# Reading a helical binder for a TIGR03067 domain, mutation by mutation

The most distinctive residue of this site is a phenylalanine in a loop of the target, exposed beside a patch of methionines where a binder can bury greasy side chains. The target is a TIGR03067 domain-containing protein from Planctomycetota, and the binder is an 88-residue helical minibinder. Every structure and every binding effect here was computed, not measured.

Target sequence: MHRLICVLLLAGACLAAQPSEEAVKKELKLFQGKWEAVAAQGFDGKAPTAVELQLTMLIIEGEKFTMKTGSLDIKATFTVDPTKKPKHIDVFFGDGKDNVMRGIYEIKGDMRKSCFAEPGKDRPDKFRKEKGFMTMEWRQAK

Starting binder sequence: SLEEVKEEVKRIIKDLEEVRKMAEAGPDDPEVKELAKQKINKAFGKVIAVKFDLALGSSKSEESIKEIQKLLQEPQDIIAEVKLLLKQ

The two are predicted to dock like this:
């Protein structure tokens, strides 16, 4: 009787393993390169014009991204967890993890969409187009 | 103007980095250090959110620039609050 309980507990602990570095590396390969903006909505609930979208691109090299626009450049680092549903992405600014922007993403072919809460807020559980959440849709450039 | 707001964002980020260093080097009281850290992180988060909104080109109207300027008041107030906190 008591040995069956121990076996169930061990099986449960094995199922809680974190994603391997190899799984993360495979997912990161899907992120690499240049991405063109298809749609976006800022934390303020406002969207760029079509002209502003044409000026917006994302360059991803390893775990680093550079978002270039006609007005500002943003550089950050990021991590992903493709084992979550929806898949998780965390974006970091500066030298610490205290300034983290928590989000979710989905990749389908050459399209990628993301949804982020404001830095320091809880990760969204679904894609949302409302104030307080930033959404971006990207197409991979050739 | 939009350029003035972009420069203000840069200055606020620089000021927050400076105040963070002051807090790390400052008083040994762990409650003061933790409170300062929490305030600085909150201010950073708000400025970063504004920076993304500016980068996405979401507005160039005078009304939207005034709204952004209002949003930047809180980070600046926090910088002042932390400086006073660290002098105690």
């Amino acid at each position: 009787m008591h040995r069956l309980i121990c076996v169930l507990l061990l099986a449960g602990a094995c199922l809680a393993a974190q994603p391997s570095e190899e799984a993360v590396k495979k997912e990161l390969k899907l992120f690499q390169g240049k991405w063109e903006a298809v749609a976006a909505q800022g934390f303020d609930g406002k969207a760029p014009t079509a002209v502003e979208l044409q000026l917006t691109m994302l360059i991803i090299e390893g775990e680093k991204f550079t978002m270039k626009t006609g007005s500002l450049d943003i550089k950050a680092t990021f991590t992903v967890d493709p084992t979550k549903k929806p898949k998780h992405i965390d974006v970091f600014f500066g030298d610490g993890k205290d300034n983290v922007m928590r989000g979710i993403y989905e990749i389908k072919g050459d399209m990628r969409k993301s949804c982020f809460a404001e830095p320091g807020k809880d990760r969204p559980d679904k894609f949302r187009k409302e104030k307080g959440f930033m959404t971006m849709e990207w197409r991979q450039a050739k | 103007s939009l350029e003035e707001v972009k420069e203000e964002v840069k200055r606020i980020i620089k000021d927050l980095e400076e105040v963070r260093k002051m807090a790390e080097a400052g008083p040994d009281d762990p409650e003061v250090k933790e409170l300062a850290k929490q305030k600085i992180n909150k201010a950073f988060g708000k400025v970063i959110a504004v920076k993304f909104d500016l980068a996405l080109g979401s507005s160039k109207s005078e009304e939207s620039i005034k709204e952004i300027q209002k949003l930047l008041q809180e980070p600046q107030d926090i910088i002042a609050e932390v400086k006073l906190l660290l002098k105690q």

That phenylalanine is the target's Phe43. In the starting model, the binder's second helix lay against it. Binder Phe52 filled the greasy center, touching the target's Phe43, Met67, Ile74, Phe93, Met101 and Met134. Next to it, binder Asp53 hydrogen-bonded through its side chain to the backbone of the target's Phe43 and Asp44, although Asp44 is itself negatively charged. Binder Leu54, Ala55 and Leu56 covered neighboring strand and loop residues. Nearer the rim, binder Lys60 paired with the target's Glu52, and binder Glu67 with its Lys46.

Each round below changed two binder residues in the running best, the strongest predicted design up to that point.

## Arg20Phe and Ala55Glu

Affinity for the target after Arg20Phe and Ala55Glu: predicted to be greatly reduced. Arg20, on helix 1, had only grazed the target's Asn99. Ala55, on helix 2, had touched the target's Leu72 and Ile74, with its backbone hydrogen-bonded to Thr69. The model gave no trustworthy placement for the variant, so its new contacts can't be read. A charged glutamate probably suits the greasy surroundings of position 55 poorly, but the round doesn't separate the two mutations. The starting design remained the running best.

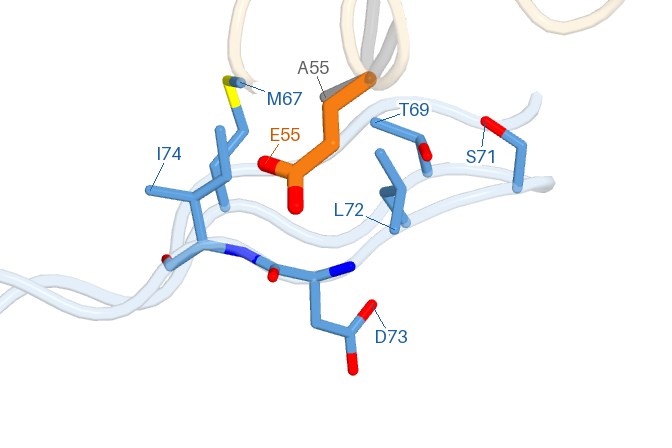
Close-up of Ala55Glu, with the variant laid onto the earlier design's pose: old side chain gray, new one orange, and the target's Met67, Thr69, Ser71, Leu72, Asp73 and Ile74 blue. The close-ups each come from a single predicted structure, whose polar contacts are dashed; the text follows the consensus of the predictions, so the two can differ.

## Phe44Leu and Gly57Tyr

It was binding to the target that was assessed for the Phe44Leu and Gly57Tyr variant; it was predicted to bind far less strongly than the running best. Phe44, on helix 2, had rested against the target's Asn99. Gly57, in the loop after that helix, had made only slight contact with the target's Pro48 and Glu52. Again the predicted placement was too uncertain to interpret. Leucine is smaller than phenylalanine and tyrosine far bulkier than glycine, but which change did the damage is unknown. Neither was kept.

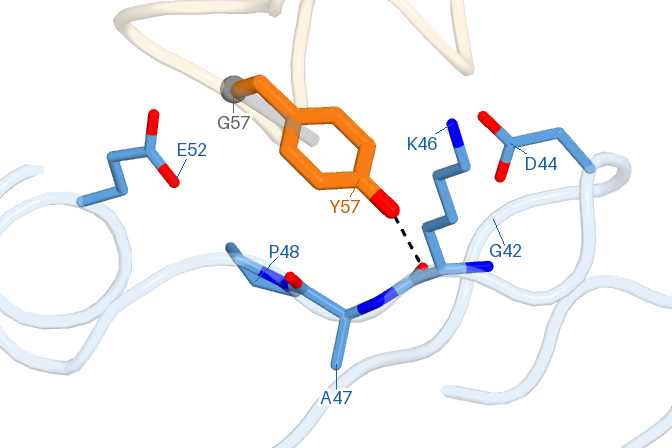
Close-up of Gly57Tyr, with the target's Gly42, Asp44, Lys46, Ala47, Pro48 and Glu52.

## Leu54Tyr and Leu56Phe

For the Leu54Tyr and Leu56Phe variant, the interface with the target was predicted to bind worse. Both residues sit late in helix 2. Tyr54 still covered the target's Leu72, as leucine had. Phe56 kept Met67 but gave up Met134, reaching Ala40, Pro48 and Met136 instead. Nearby, binder Ala55 lost its backbone hydrogen bond to the target's Thr69 and its contact with Ile74. The larger aromatic side chains may have disturbed their neighbors. The running best stayed as it was.

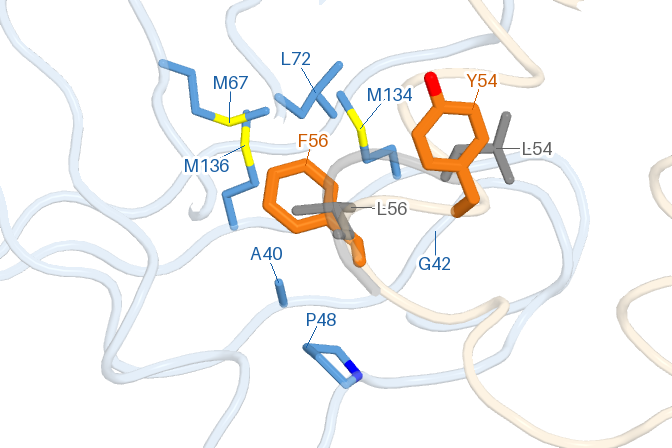
Close-up of Leu56Phe and Leu54Tyr, with the target's Ala40, Gly42, Pro48, Met67, Leu72, Met134 and Met136.

## Phe44Leu and Leu54Phe

When Phe44Leu and Leu54Phe were introduced, what we saw was much looser predicted binding. Before the change, binder Phe44 sat against the target's Asn99 and binder Leu54 against its Leu72. Afterward, no reliable pose emerged, so there are no new contacts to compare. The pair keeps one aromatic residue and one leucine but swaps their places, and that exchange was predicted to be costly. The blame can't be divided between them. Both original residues stayed.

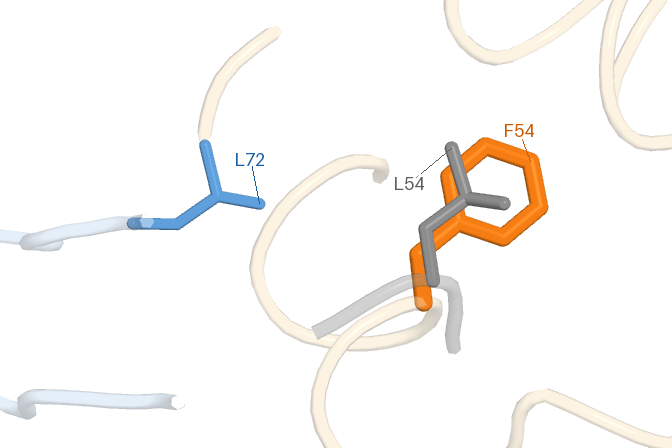
Close-up of Leu54Phe, with the target's Leu72.

## Ala49Thr and Asp53Asn

Affinity for the target after Ala49Thr and Asp53Asn: predicted to be improved. Both positions are on helix 2. Ala49 had touched the target's Phe43; Thr49 kept that contact and added Glu118. Asn53 kept the side-chain hydrogen bonds to the backbone of the target's Phe43 and Asp44, while removing a negative charge from beside Asp44. That relief of repulsion is a likely contributor, though the two mutations were not tested apart. The gain came despite the loss of binder Ala55's backbone hydrogen bond to Thr69. Both mutations were carried forward into a new running best.

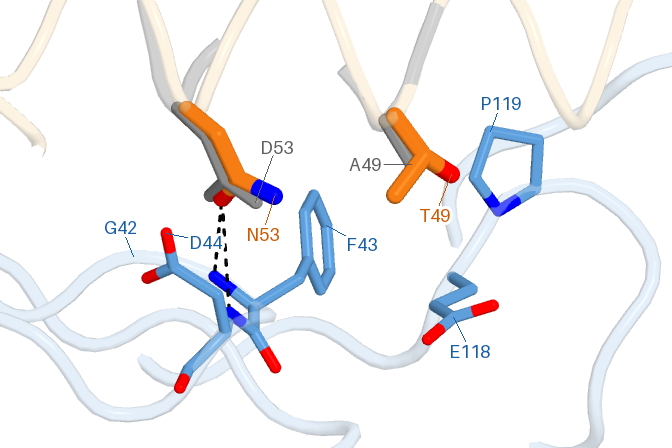
Close-up of Asp53Asn and Ala49Thr, with the target's Gly42, Phe43, Asp44, Glu118 and Pro119.

## Gly45Asp and Leu56Pro

It was binding to the target that was assessed for the Gly45Asp and Leu56Pro variant; it was predicted to bind far less strongly than the running best. Gly45, on helix 2, had only brushed the target's Asn99 and Pro119. Leu56, near the end of that helix, had covered Ala40, Met67 and Met134. The variant had no dependable pose. Proline commonly disrupts helices, which may have contributed, but Gly45Asp could have too. The running best kept glycine and leucine.

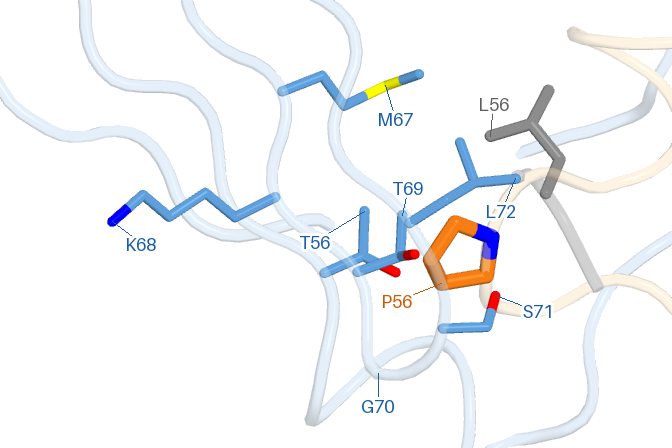
Close-up of Leu56Pro, with the variant laid onto the earlier design's pose and the target's Thr56, Met67, Lys68, Thr69, Gly70, Ser71 and Leu72.

## Thr49Ser and Ala55Leu

For the Thr49Ser and Ala55Leu variant, the interface with the target was predicted to bind far worse. Ser49 still met the target's Glu118 but lost Phe43, which fits its lack of threonine's methyl group. Leu55, by contrast, gained contacts: it kept Leu72 and Ile74, added Met67, Thr69 and Asp73, and its backbone hydrogen-bonded to Thr69. More contact at position 55 therefore did not bring better predicted binding, perhaps because leucine is too large there. Thr49 and Ala55 were retained.

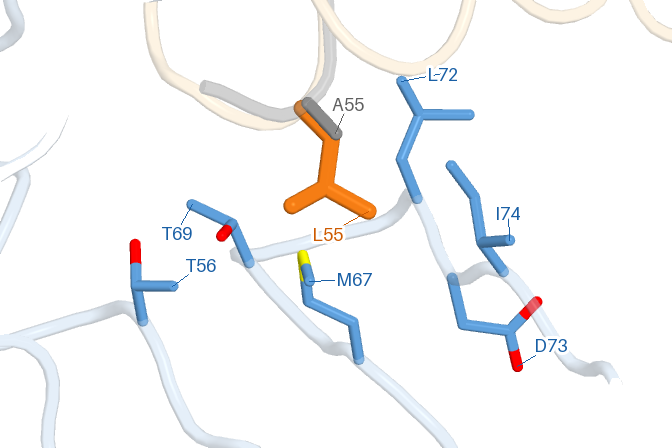
Close-up of Ala55Leu, with the target's Thr56, Met67, Thr69, Leu72, Asp73 and Ile74.

## Lys37Tyr and Asn53Glu

When Lys37Tyr and Asn53Glu were introduced, what we saw was looser predicted binding. Lys37, on helix 2, had formed a salt bridge with the target's Asp98; Tyr37 made no lasting contact. Glu53 still touched the target's Phe43 and Asp44 but lost the hydrogen bonds to their backbone and put a negative charge back beside Asp44. Each change removed a favorable polar interaction, so either could plausibly have hurt. Gains elsewhere, including a hydrogen bond from binder Asn41 to Asp98, did not make up for it. Neither mutation was adopted.

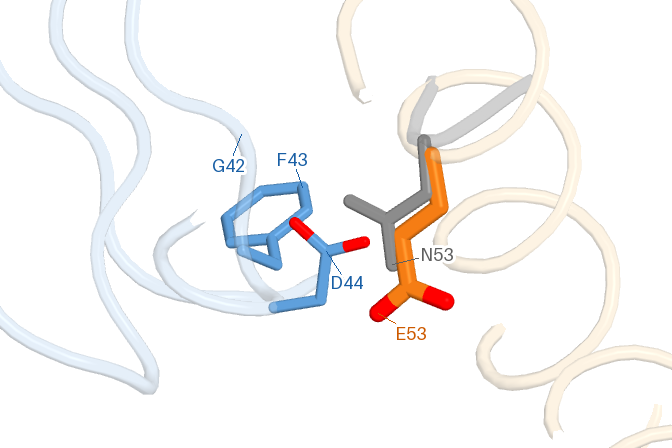
Close-up of Asn53Glu, with the target's Gly42, Phe43 and Asp44.

## Asp15Glu and Arg20Lys

Affinity for the target after Asp15Glu and Arg20Lys: predicted to be about unchanged. Both residues are on helix 1. Position 15 had no steady contact with the target as either aspartate or glutamate. Arg20 had only skimmed the target's Asp95, whereas Lys20 formed a salt bridge with it. Both mutations preserve charge, which fits the flat result, and the extra salt bridge brought no visible benefit. The running best was left alone.

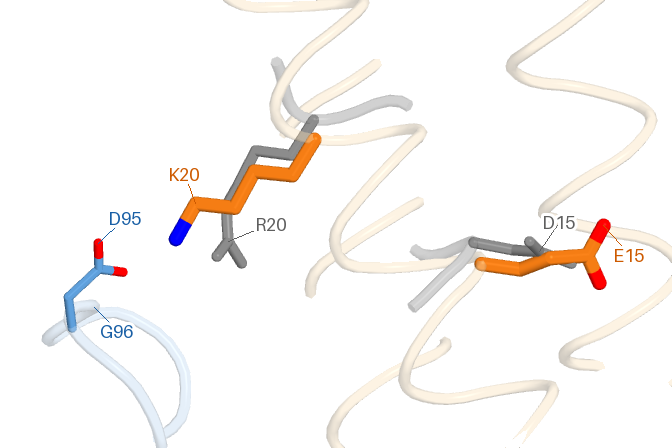
Close-up of Arg20Lys and Asp15Glu, with the target's Asp95 and Gly96.

## Asn41Asp and Leu56Ser

It was binding to the target that was assessed for the Asn41Asp and Leu56Ser variant; it was predicted to bind less strongly than the running best. On helix 2, Asn41 had rested against the target's Asp98; Asp41 instead placed its negative charge near Asp95. Ser56 lost leucine's contacts with Ala40, Met67 and Met134 and met only Met136. Like charges and a smaller, polar side chain over the methionines both look unfavorable, but their effects weren't separated. Asn41 and Leu56 stayed.

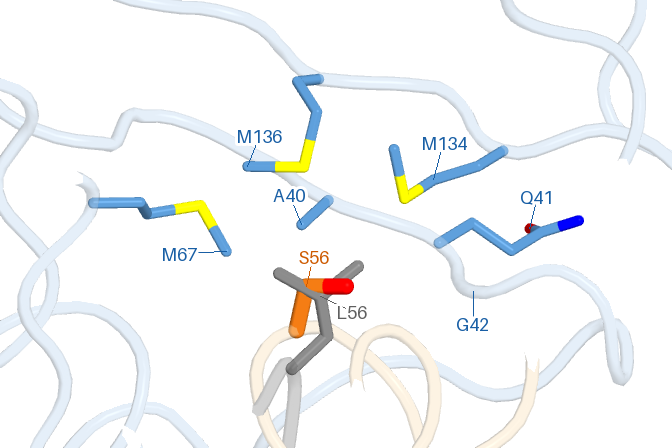
Close-up of Leu56Ser, with the target's Ala40, Gln41, Gly42, Met67, Met134 and Met136.

## Leu56Tyr and Gly57Tyr

For the Leu56Tyr and Gly57Tyr variant, the interface with the target was predicted to bind far worse. Tyr56 kept the target's Ala40 but traded Met67 and Met134 for Pro48 and Met136. Tyr57 settled against Lys46, where glycine had made only faint contacts. Around them, binder Ala55 lost Leu72 and Ile74, and binder Ser58 lost its hydrogen bond to Asp44. Two bulky neighbors probably crowded this turn, though their shares can't be assigned. Neither tyrosine was kept.

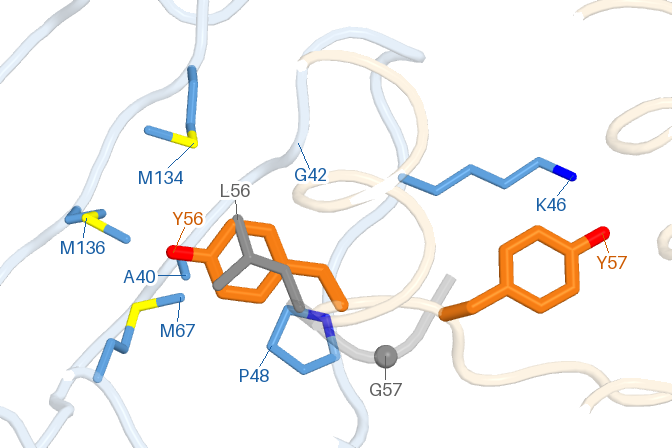
Close-up of Leu56Tyr and Gly57Tyr, with the target's Ala40, Gly42, Lys46, Pro48, Met67, Met134 and Met136.

## Ile48Thr and Ser58Arg

When Ile48Thr and Ser58Arg were introduced, what we saw was looser predicted binding. On paper the contacts improved. Thr48, on helix 2, kept the target's Phe93 and Pro119 and added a hydrogen bond to Asn99. In the loop, Arg58 replaced serine's hydrogen bond to Asp44 with a salt bridge, hydrogen-bonded to the backbone of Lys46, and touched Lys46 and Ala47. The contacts don't explain the loss, and the round doesn't show which mutation caused it. Ile48 and Ser58 remained.

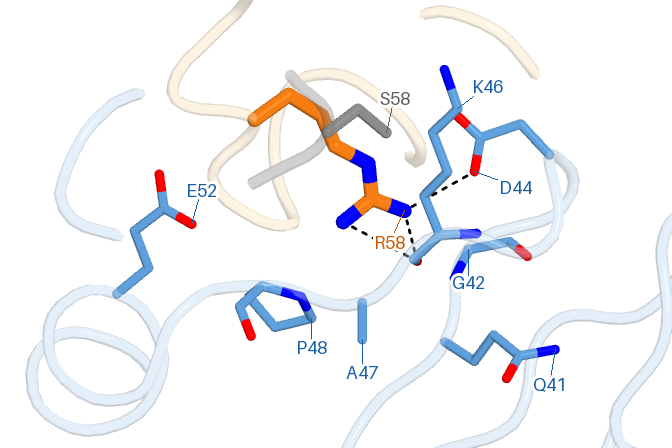
Close-up of Ser58Arg, with the target's Gln41, Gly42, Asp44, Lys46, Ala47, Pro48 and Glu52.

## Lys60Ser and Ser64Gly

Affinity for the target after Lys60Ser and Ser64Gly: predicted to be improved. Lys60, in the loop, had a salt bridge with the target's Glu52; Ser60 only skimmed that residue. At position 64, on helix 3, serine and glycine alike made slight contact with Lys46. Elsewhere, binder Leu2 reached Ser71, Leu54 gained a backbone hydrogen bond to Ser71, and Leu56 touched Gly42. Whether those shifts produced the gain is unclear, since the local contacts alone would not suggest it. Both mutations were carried forward, joining Thr49 and Asn53 in the running best.

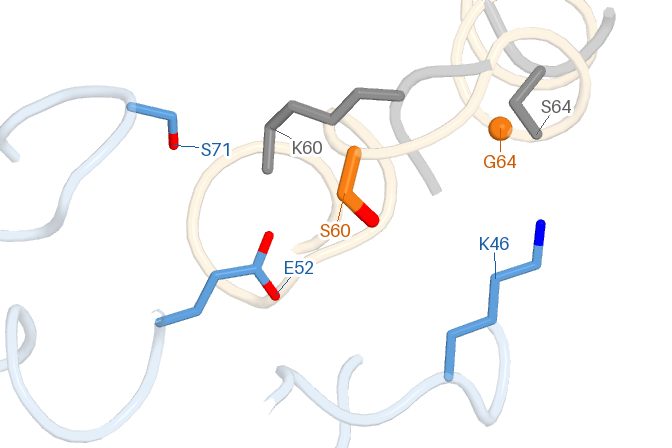
Close-up of Lys60Ser and Ser64Gly, with the target's Lys46, Glu52 and Ser71.

## Glu24Arg and Leu56Phe

It was binding to the target that was assessed for the Glu24Arg and Leu56Phe variant; it was predicted to bind less strongly than the running best. Glu24, on helix 1, had no steady contact; Arg24 formed a salt bridge with the target's Asp95. Phe56 kept Gly42 and Met134 and added Ala40, Gln41, Met67 and Met136. Despite these gains, the prediction worsened. Binder Ala55 exchanged Leu72 for Thr69, a hint that the larger ring displaced its neighbor. Neither change was taken up.

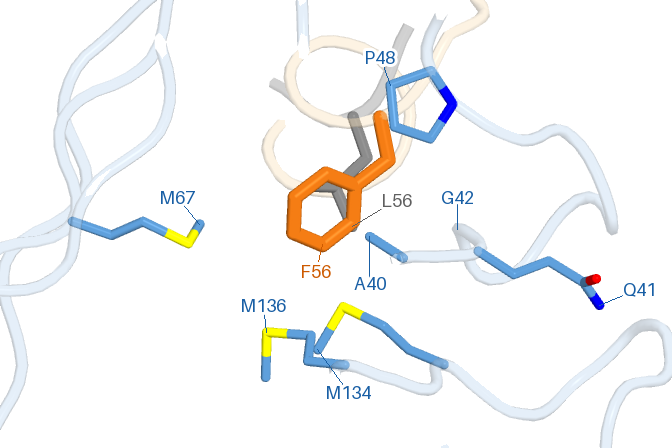
Close-up of Leu56Phe, with the target's Ala40, Gln41, Gly42, Pro48, Met67, Met134 and Met136.

## Leu56Phe and Ser61Asp

For the Leu56Phe and Ser61Asp variant, the interface with the target was predicted to bind worse. Phe56 again touched more than leucine did, adding Ala40, Met67 and Met136 to Gly42 and Met134. Asp61, in the loop, only skimmed the target's Lys46. Binder Ala55 again lost Leu72, and binder Leu2 lost Ser71. Phenylalanine's size is a plausible cause, though Ser61Asp was present too. Leu56 and Ser61 stayed.

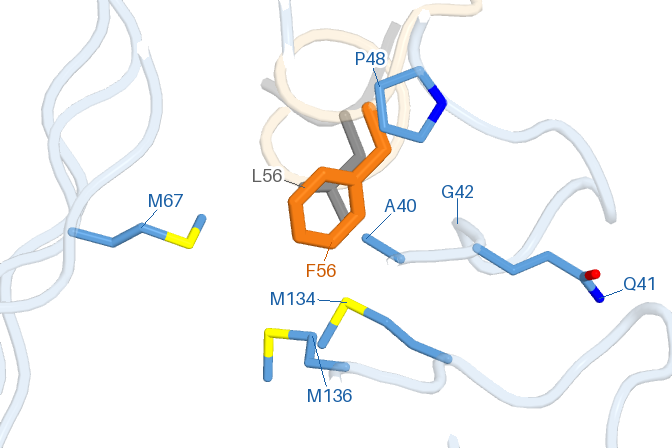
Close-up of Leu56Phe, with the target's Ala40, Gln41, Gly42, Pro48, Met67, Met134 and Met136.

## Val9Tyr and Lys42Glu

When Val9Tyr and Lys42Glu were introduced, what we saw was looser predicted binding. Val9, on helix 1, had no steady contact with the target, and Tyr9 managed only a light one with Leu72. Position 42, on helix 2, made none before or after, although its charge was reversed. The contacts don't account for the drop, so no cause can be assigned. The running best was unchanged.

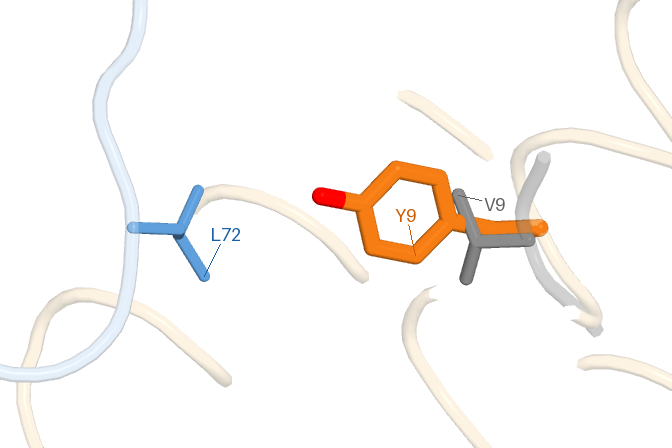
Close-up of Val9Tyr, with the target's Leu72.

## Lys51Phe and Leu54Tyr

Affinity for the target after Lys51Phe and Leu54Tyr: predicted to be greatly reduced. Phe51, on helix 2, kept lysine's contact with the target's Leu72 and added Ile74. Tyr54 lost its steady contacts, including the backbone hydrogen bond to Ser71. The whole binder also shifted, costing Leu2 and Lys6 their contacts with Ser71 and Asn41 its contact with Asp98. Two bulky aromatics may not fit together here, but the shift prevents a finer reading. Lys51 and Leu54 were kept.

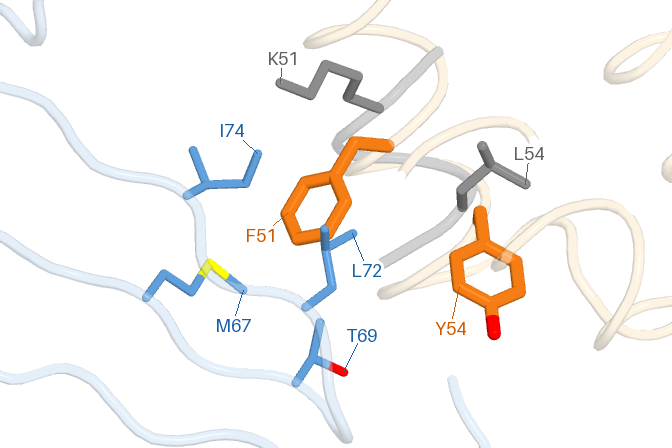
Close-up of Lys51Phe and Leu54Tyr, with the target's Met67, Thr69, Leu72 and Ile74.

## Asn53Leu and Leu56Tyr

It was binding to the target that was assessed for the Asn53Leu and Leu56Tyr variant; it was predicted to bind far less strongly than the running best. Leu53 still touched the target's Phe43 and Asp44, but its nonpolar side chain could not keep asparagine's hydrogen bonds to their backbone. Tyr56 lost Met134 while reaching Ala40, Pro48, Thr56, Met67 and Met136. Binder Thr49 also lost both Phe43 and Glu118. The missing polar interaction is a likely part of the loss, but not a proven one. Both mutations were dropped.

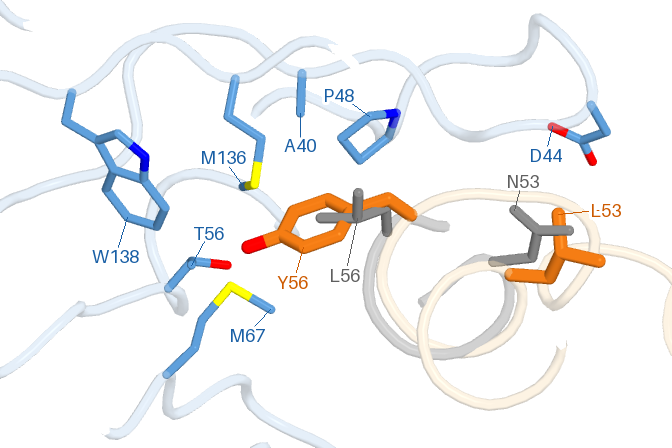
Close-up of Leu56Tyr and Asn53Leu, with the target's Ala40, Asp44, Pro48, Thr56, Met67, Met136 and Trp138.

## Phe52Asp and Leu56Glu

For the Phe52Asp and Leu56Glu variant, the interface with the target was predicted to bind far worse. Phe52 had filled the greasy center among the target's Phe43, Met67, Ile74, Phe93, Met101 and Met134, while Leu56 had touched Gly42 and Met134. No credible pose was found for the variant. Putting two negative charges in place of nonpolar side chains in such surroundings is probably unfavorable, though the individual costs are unknown. The running best kept both original residues.

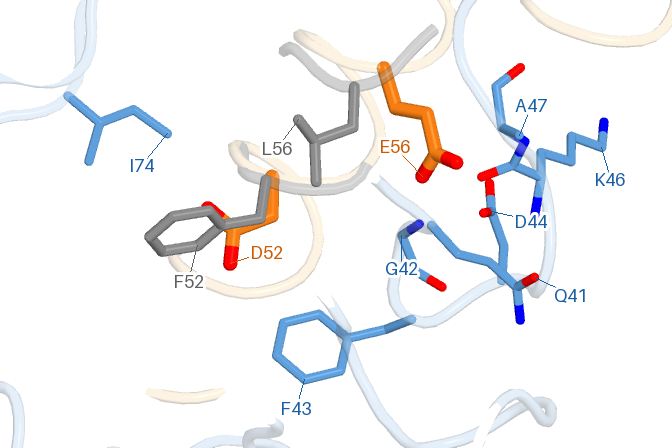
Close-up of Phe52Asp and Leu56Glu, with the variant laid onto the earlier design's pose and the target's Gln41, Gly42, Phe43, Asp44, Lys46, Ala47 and Ile74.

## The best design and what this target wants

The overall best design carries Ala49Thr, Asp53Asn, Lys60Ser and Ser64Gly, and was predicted to bind far better than the starting one.

Final binder sequence: SLEEVKEEVKRIIKDLEEVRKMAEAGPDDPEVKELAKQKINKAFGKVITVKFNLALGSSSSEEGIKEIQKLLQEPQDIIAEVKLLLKQ

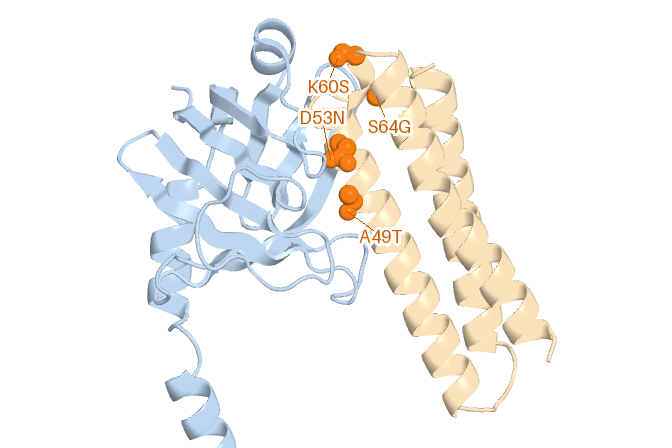
The whole final complex, with the target pale blue, the binder pale orange, and the side chains that differ from the start shown as orange spheres.

The predictions favor a second helix that presents a greasy face with a few well-placed polar groups. Its center is binder Phe52, among the target's Phe43, Phe93, Ile74 and methionines; a large nonpolar side chain suits it, and a charge probably does not. Position 56 favors leucine: phenylalanine, tyrosine, serine, proline and glutamate all came with worse predictions, though always alongside another mutation. Extra contacts from the larger rings did not rescue them. Leucine at 54 and phenylalanine at 44 also look worth keeping, with the same caution.

At position 53, the favored side chain is neutral and polar, able to hydrogen-bond to the backbone of the target's Phe43 and Asp44. Asparagine does this without adding charge beside Asp44; glutamate and leucine lost those bonds. Threonine suits position 49, between the target's Phe43 and Glu118. Position 55 favors small alanine, and glycine at 57 looks safer than tyrosine.

At the rim, salt bridges are poor guides by themselves. Gaining one with the target's Asp95 did not improve the predictions, and losing the one with Glu52 accompanied a gain. Small residues at 60 and 64 were favored as a pair, for reasons the contacts leave open. The things to avoid are negative charge near the target's Asp44, charge in the greasy center, and added bulk around positions 54 to 57, even when it appears to touch more of the target.